The binder covered an exposed strand edge, with the loops on either side, on the SUEL-type lectin domain of SML, an L-rhamnose-binding lectin from Scomberomorus niphonius. This 73-residue minibinder paired its fourth strand with that edge and laid its first helix near the start of the target chain. All the structures and binding effects we will follow were computed, and none was measured.

The target sequence: LSCDIGVISVQTALYGREDSETCIEGKSLQQISNTECSLLGAVDVLKSRCDGKKVCELSTNIFRPSDPCSDTYKYLQTKYNCF

The starting binder: QNKLSKLEIRVVIIPDKKGTRLKIRGNHPDIRAAAGPFKSVFEAIKRAEEIVKEYEREFGLPVELTFEIAEQN

Predicted starting complex, target first:
Amino acid sequence: LSCDIGVISVQTALYGREDSETCIEGKSLQQISNTECSLLGAVDVLKSRCDGKKVCELSTNIFRPSDPCSDTYKYLQTKYNCF
Amino acid sequence: QNKLSKLEIRVVIIPDKKGTRLKIRGNHPDIRAAAGPFKSVFEAIKRAEEIVKEYEREFGLPVELTFEIAEQN
Repeated sequence: LSCDIGVISVQTALYGREDSETCIEGKSLQQISNTECSLLGAVDVLKSRCDGKKVCELSTNIFRPSDPCSDTYKYLQTKYNCF
Repeated sequence: QNKLSKLEIRVVIIPDKKGTRLKIRGNHPDIRAAAGPFKSVFEAIKRAEEIVKEYEREFGLPVELTFEIAEQN
């Protein structure tokens, strides 16, 4: 994430899976069928790493220790703006 | 289509062993892009942000931007 003007302000974040249509290329039905998978506090984690910075490098690895649902292929979905 | 009050742009970042790819879609049919592979998720996101800024300038509308970054297994 990066800002030309201002700094990063994370608005929302989801780590997990809330649908069966996002980031499904090459995955089995077992890997995408659990759509009630989300990490509580994902927005707080991303805010603590990125808020107030001009550049922030994202990785799903920062959430893996707190995996909300093993065996489900997960994604990180976030909205941010430059404040 | 030019009657939109804002652009809703979705950027999908797909990491892979052979490089990271990006796909861009939006609430206007002209908002459609793909690029890659990139050396990292960071490089893919930077390119996607450049492309989104071009759409913002072209349409003259504010952008609501969502990133979706797939986990690589």

## Trial 1: The tail

We begin with Gln72→Pro and Asn73→Gln. This variant's predicted affinity was about the same as that of the starting binder, which remained the working design. The binder's Pro72 lacked the old backbone hydrogen bond to target Arg64, while position 73 traded packing against target Tyr73 for a hydrogen bond to target Lys27. Elsewhere, hydrogen bonds appeared and salt bridges disappeared, so gains and losses may have cancelled.

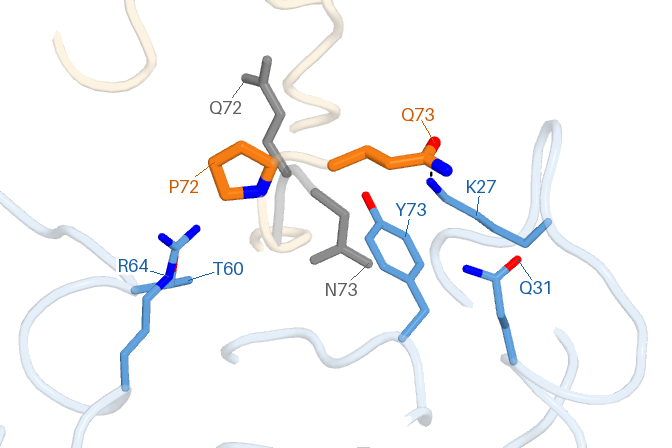
Gln72→Pro and Asn73→Gln, with old side chains gray, new ones orange, and target residues, including Lys27, Arg64 and Tyr73, blue. In every panel, a dashed line is a polar contact in that particular model; the discussion ignores those that don't recur across predictions.

## Trial 2: Positions 14 and 73

The Ile14→His and Asn73→Tyr variant showed essentially unchanged binding in the prediction. On the binder's first strand, His14 rested against target Cys23, where isoleucine had only grazed target Glu25. The new tyrosine lay against target Lys27 and Tyr73 and hydrogen-bonded to target Gln31. However, binder Lys23 lost its salt bridge to target Glu25, and neither replacement was kept.

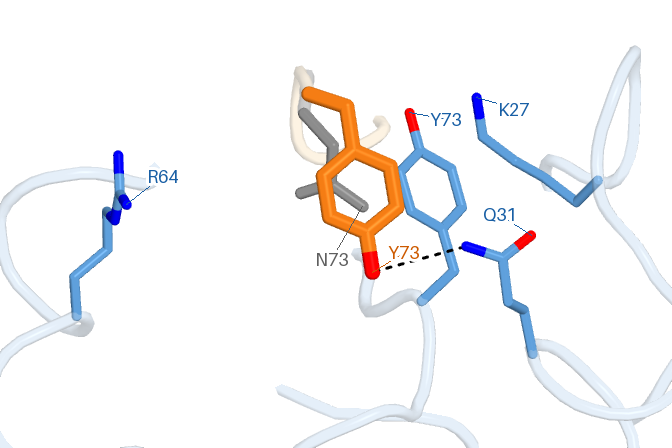
Asn73→Tyr beside target Lys27, Gln31 and Tyr73.

## Trial 3: Along the fourth strand

With Thr66→Trp, Phe67→Arg and Glu71→Tyr, the binder was expected to grip more loosely than the working design. Originally, Thr66 touched target Gln77, Phe67 nestled against target Leu1 and Tyr80, and Glu71 made polar contacts with target Tyr15 and Arg64. A charge in the phenylalanine's largely hydrophobic setting may have been costly, but the variant could not be placed reliably, so contacts cannot settle the cause.

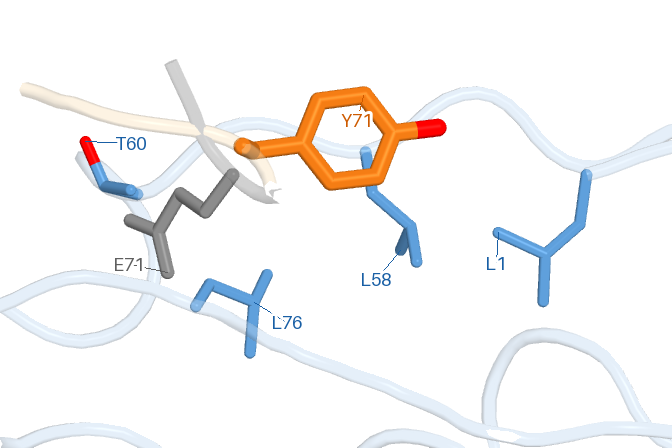
Glu71→Tyr near target Leu58, Thr60 and Leu76, with the old binder overlaid on the new pose.

## Trial 4: Positions 12, 42 and 49

Next came Val12→Ala, Phe42→Asn and Glu49→Phe, and computed affinity fell. Binder Val12 had only skimmed target Cys23, but Phe42 had covered target Val55 and Glu57, and Glu49 had hydrogen-bonded to target Ser2 and Tyr80. Asparagine offers less packing surface, and a phenylalanine side chain cannot make those hydrogen bonds. Either could have mattered, although the new arrangement was too uncertain to tell.

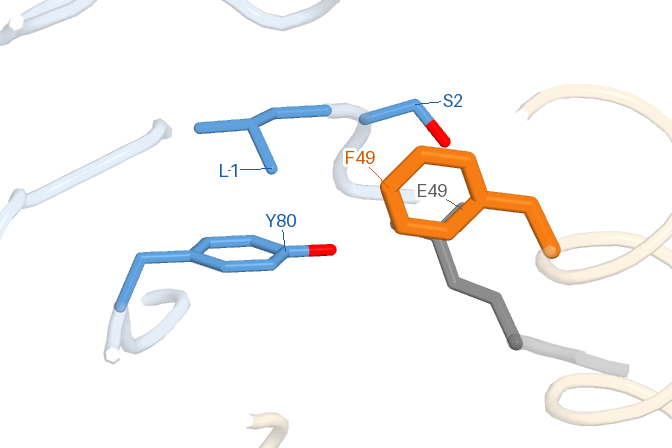
Glu49→Phe beside target Leu1, Ser2 and Tyr80.

## Trial 5: Positions 45, 53 and 70

The variant carrying Ile45→Met, Lys53→Gln and Ala70→Trp showed reduced predicted binding. In the working design, still the starting binder, Ile45 touched target Leu58, Lys53 formed a salt bridge with target Asp4, and Ala70 fitted against target Cys23 and Tyr73. Glutamine removed the bridge's positive charge, and tryptophan may have been too bulky. Without a dependable model of the complex, these explanations remained guesses.

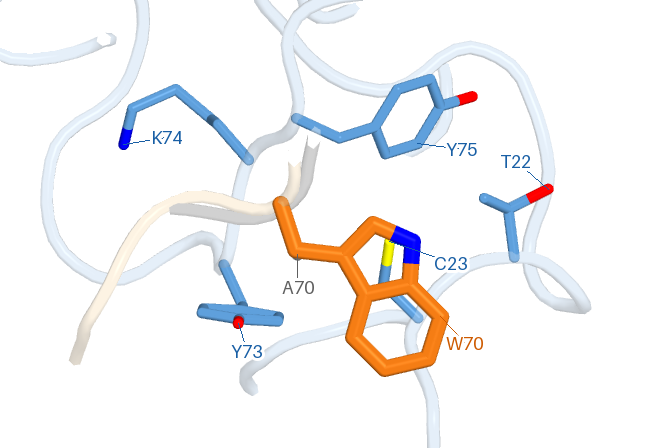
Ala70→Trp among target Cys23, Tyr73 and Tyr75.

## Trial 6: Positions 68, 71 and 73

Once Glu68→Val, Glu71→Asp and Asn73→Gln were made, the binder was predicted to grip more tightly, and it became the working design. Val68 gave up a hydrogen bond to target Gln77 but gained packing against target Tyr75, while binder Arg10 now hydrogen-bonded to target Thr22 and Gln77. Asp71 kept the glutamate's polar contacts and added a hydrogen bond to target Thr60; Gln73 made little contact. Valine's preference for strands and its hydrophobic surface plausibly helped, though its contribution was not isolated.

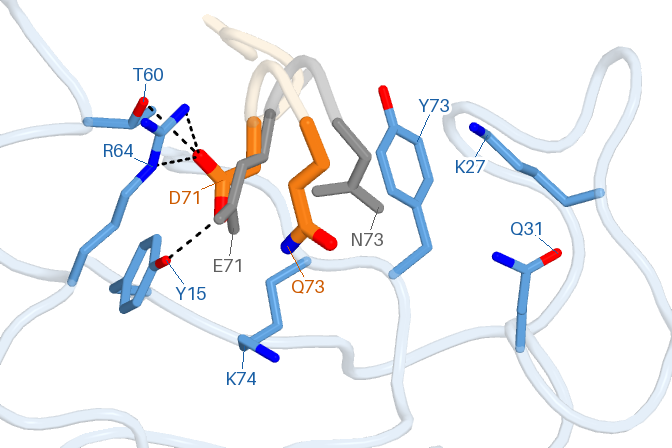
Glu71→Asp and Asn73→Gln near target Tyr15, Thr60, Arg64 and Tyr73.

## Trial 7: Positions 45, 64 and 72

Ile45→Glu, Glu64→Asp and Gln72→Pro left the modelled affinity about level, and were not carried forward. Binder position 45 exchanged its hydrophobic contact with target Leu58 for packing against target Leu1 and a hydrogen bond to its backbone. The shorter Asp64 still formed a salt bridge with target Lys79, and the Pro72 backbone bonded to target Arg64. The surface apparently tolerated this exchange.

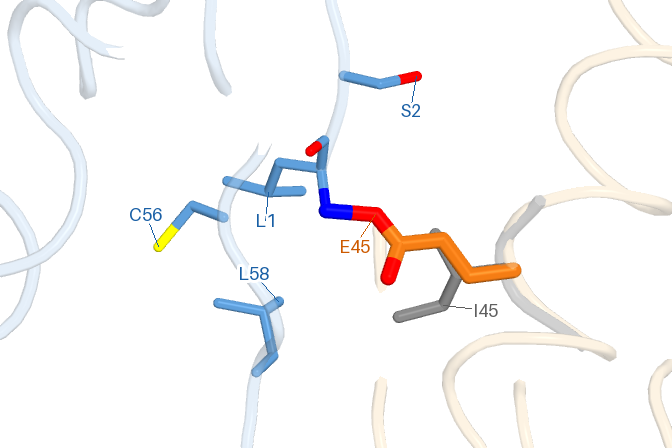
Ile45→Glu beside target Leu1, Ser2 and Leu58.

## Trial 8: Positions 65, 71 and 72

The Leu65→Ala, Asp71→Glu and Gln72→Pro variant showed improved computed binding and took over as the working design. The restored Glu71 added packing against target Thr60 and Tyr73 and a hydrogen bond to the backbone of target Lys74, but lacked the salt bridge to target Arg64. Ala65 surrendered leucine's contact with target Tyr80, Pro72 hardly met the target, and binder Ile69 stopped packing against target Leu76. These mixed changes do not readily explain the gain.

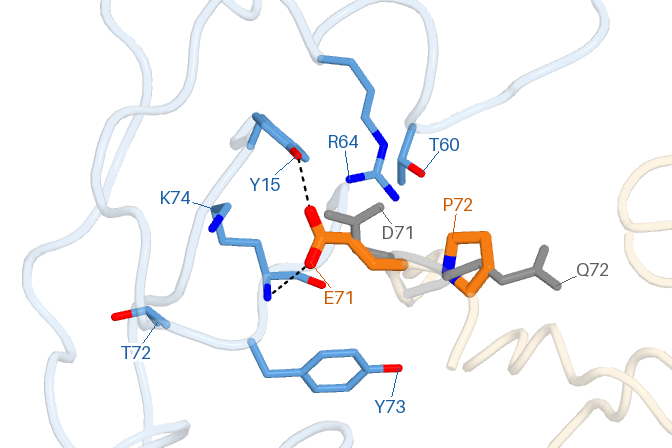
Asp71→Glu and Gln72→Pro near target Thr60, Arg64, Tyr73 and Lys74.

## Trial 9: Positions 12 and 68

With Val12→Glu and Val68→Ile, the expected grip tightened, and both entered the working design. Where valine had scarcely reached target Cys23, Glu12 lay against it and hydrogen-bonded to its backbone. Ile68 retained contact with target Tyr75 and Gln77 and extended to target Thr22. Both longer side chains thus reached the same target loop, which may explain their joint benefit. Elsewhere, binder Lys46 gained a hydrogen bond to target Ser2, while Glu71 lost its bond to target Tyr15.

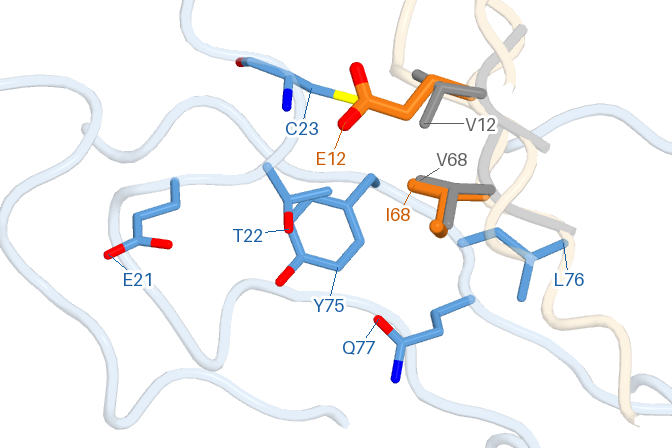
Val12→Glu and Val68→Ile beside target Thr22, Cys23, Tyr75 and Gln77.

## Trial 10: Positions 41 and 64

After Val41→Ser and Glu64→Asp, predicted affinity seemed much the same, so the working design stayed. Binder Val41 had merely brushed target Leu58, and serine made no lasting contact. Asp64 lost packing against target Lys79 but preserved the salt bridge. As in trial 7, side-chain length appeared to matter little here.

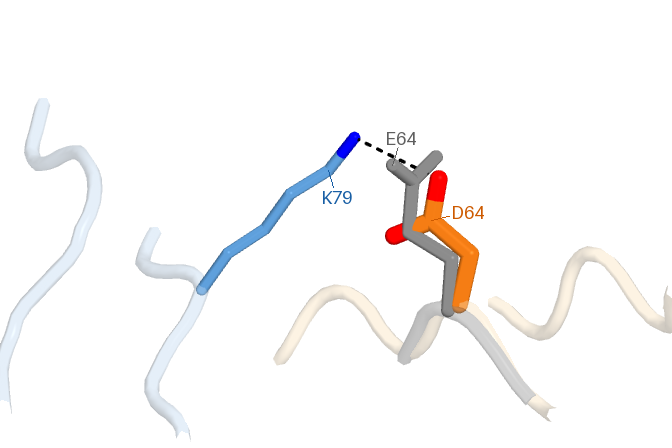
Glu64→Asp beside target Lys79.

## Trial 11: Positions 12, 46 and 69

The Glu12→Ile, Lys46→Gln and Ile69→Asp variant showed greatly reduced binding in the prediction. The first two replacements removed hydrogen bonds to target Cys23 and Ser2, and binder Phe42 also lost its packing. Asp69 maintained backbone pairing with target Leu76, but brought a charge near that leucine and target Leu58. Shielding a carboxylate from water is costly, which may have added to the damage.

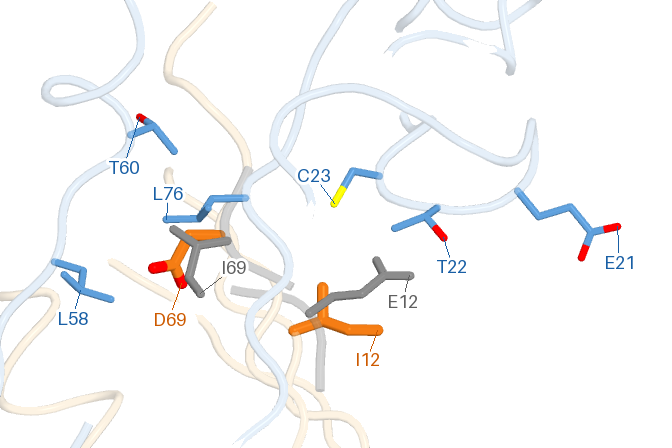
Glu12→Ile and Ile69→Asp with target Cys23, Leu58 and Leu76.

## Trial 12: Positions 12, 41 and 46

Once Glu12→Gln, Val41→Ser and Lys46→Arg were in place, the modelled grip was looser than the working design's. Binder Arg46 kept the hydrogen bond to target Ser2 and added a salt bridge to target Asp4, but Gln12 lost the bond to the backbone of target Cys23. Since Ser41 had been tolerated in trial 10, losing the glutamate was a likely cause, although arginine could not be excluded.

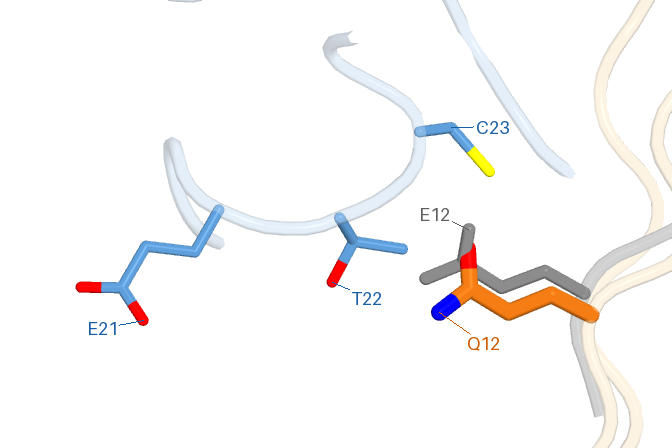
Glu12→Gln beside target Glu21, Thr22 and Cys23.

## Trial 13: Positions 12, 42 and 67

For Glu12→Leu, Phe42→Arg and Phe67→Val, computed affinity was far lower. The leucine side chain could not hydrogen-bond to target Cys23. Binder Arg42 formed a salt bridge with target Glu57 but no longer covered target Val55, while Val67 kept its strand pairing and touched target Leu1 and Tyr80. The new charge pair probably could not repay the combined loss of the glutamate and the aromatic rings.

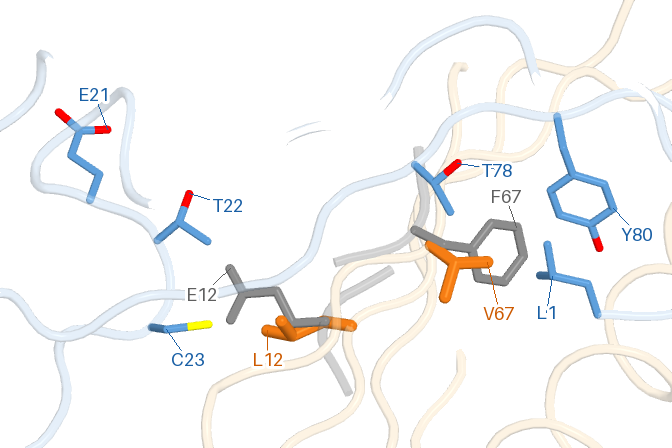
Glu12→Leu and Phe67→Val with target Leu1, Cys23, Thr78 and Tyr80.

## Trial 14: Positions 68 and 71

The Ile68→Val and Glu71→Tyr variant showed weaker predicted binding and was set aside. Valine touched the same target residues as isoleucine. Binder Tyr71, however, bonded to the backbone of target Leu58 and rested against target Thr60 and Asn61, abandoning the hydrogen bonds to target Tyr73 and Lys74. This suggests that the end of the strand pairing had come loose, though the smaller valine may also have contributed.

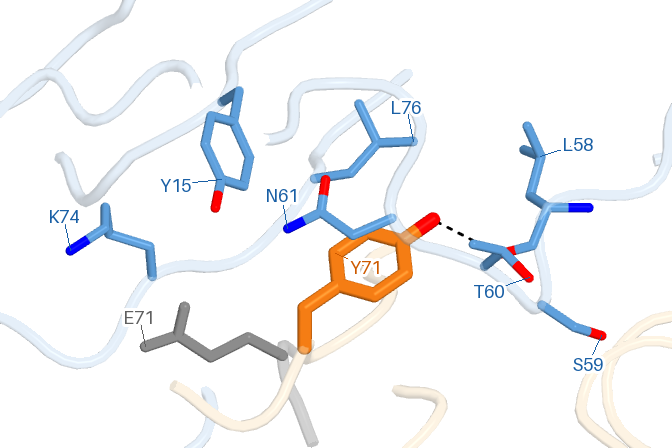
Glu71→Tyr among target Leu58, Thr60, Asn61 and Lys74.

## What the target wants

The best design overall came from trial 9, with predicted binding far better than that of the start. It differed from the starting binder by Val12→Glu, Leu65→Ala, Glu68→Ile, Gln72→Pro and Asn73→Gln.

Its sequence: QNKLSKLEIRVEIIPDKKGTRLKIRGNHPDIRAAAGPFKSVFEAIKRAEEIVKEYEREFGLPVEATFIIAEPQ

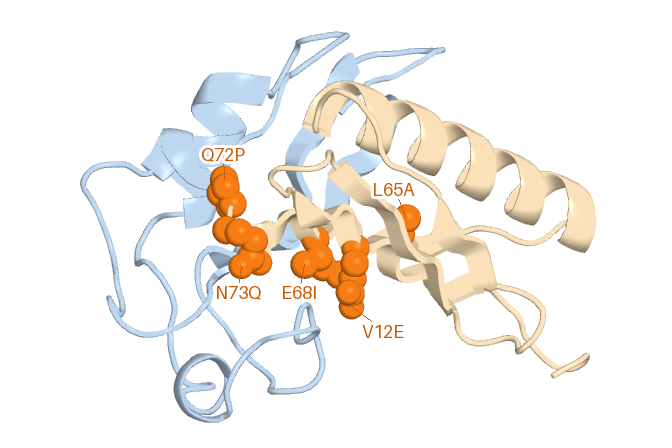
The final complex, with the target pale blue, the binder pale orange, and side chains that differ from the start as orange spheres.

The predictions favored a binder strand paired through positions 67, 69 and 71 with target Thr78, Leu76 and Lys74. Along it, they favored phenylalanine at 67, branched hydrophobic side chains at 68 and 69, a small residue at 70 and an acid at 71, with either acid serving at 64. On one flank, binder Glu12 reached the backbone of target Cys23. On the other, the binder's helix supplied packing through Phe42, hydrogen bonds through Lys46 and Glu49, and a salt bridge through Lys53. The tail and position 41 were more forgiving.

Because replacements always came in groups, each preference is an inference. With that caution, the predictions argued against a charge at binder position 67 or 69, bulky aromatics at 49, 70 or 71, and giving up the ring at 42 or the glutamate at 12.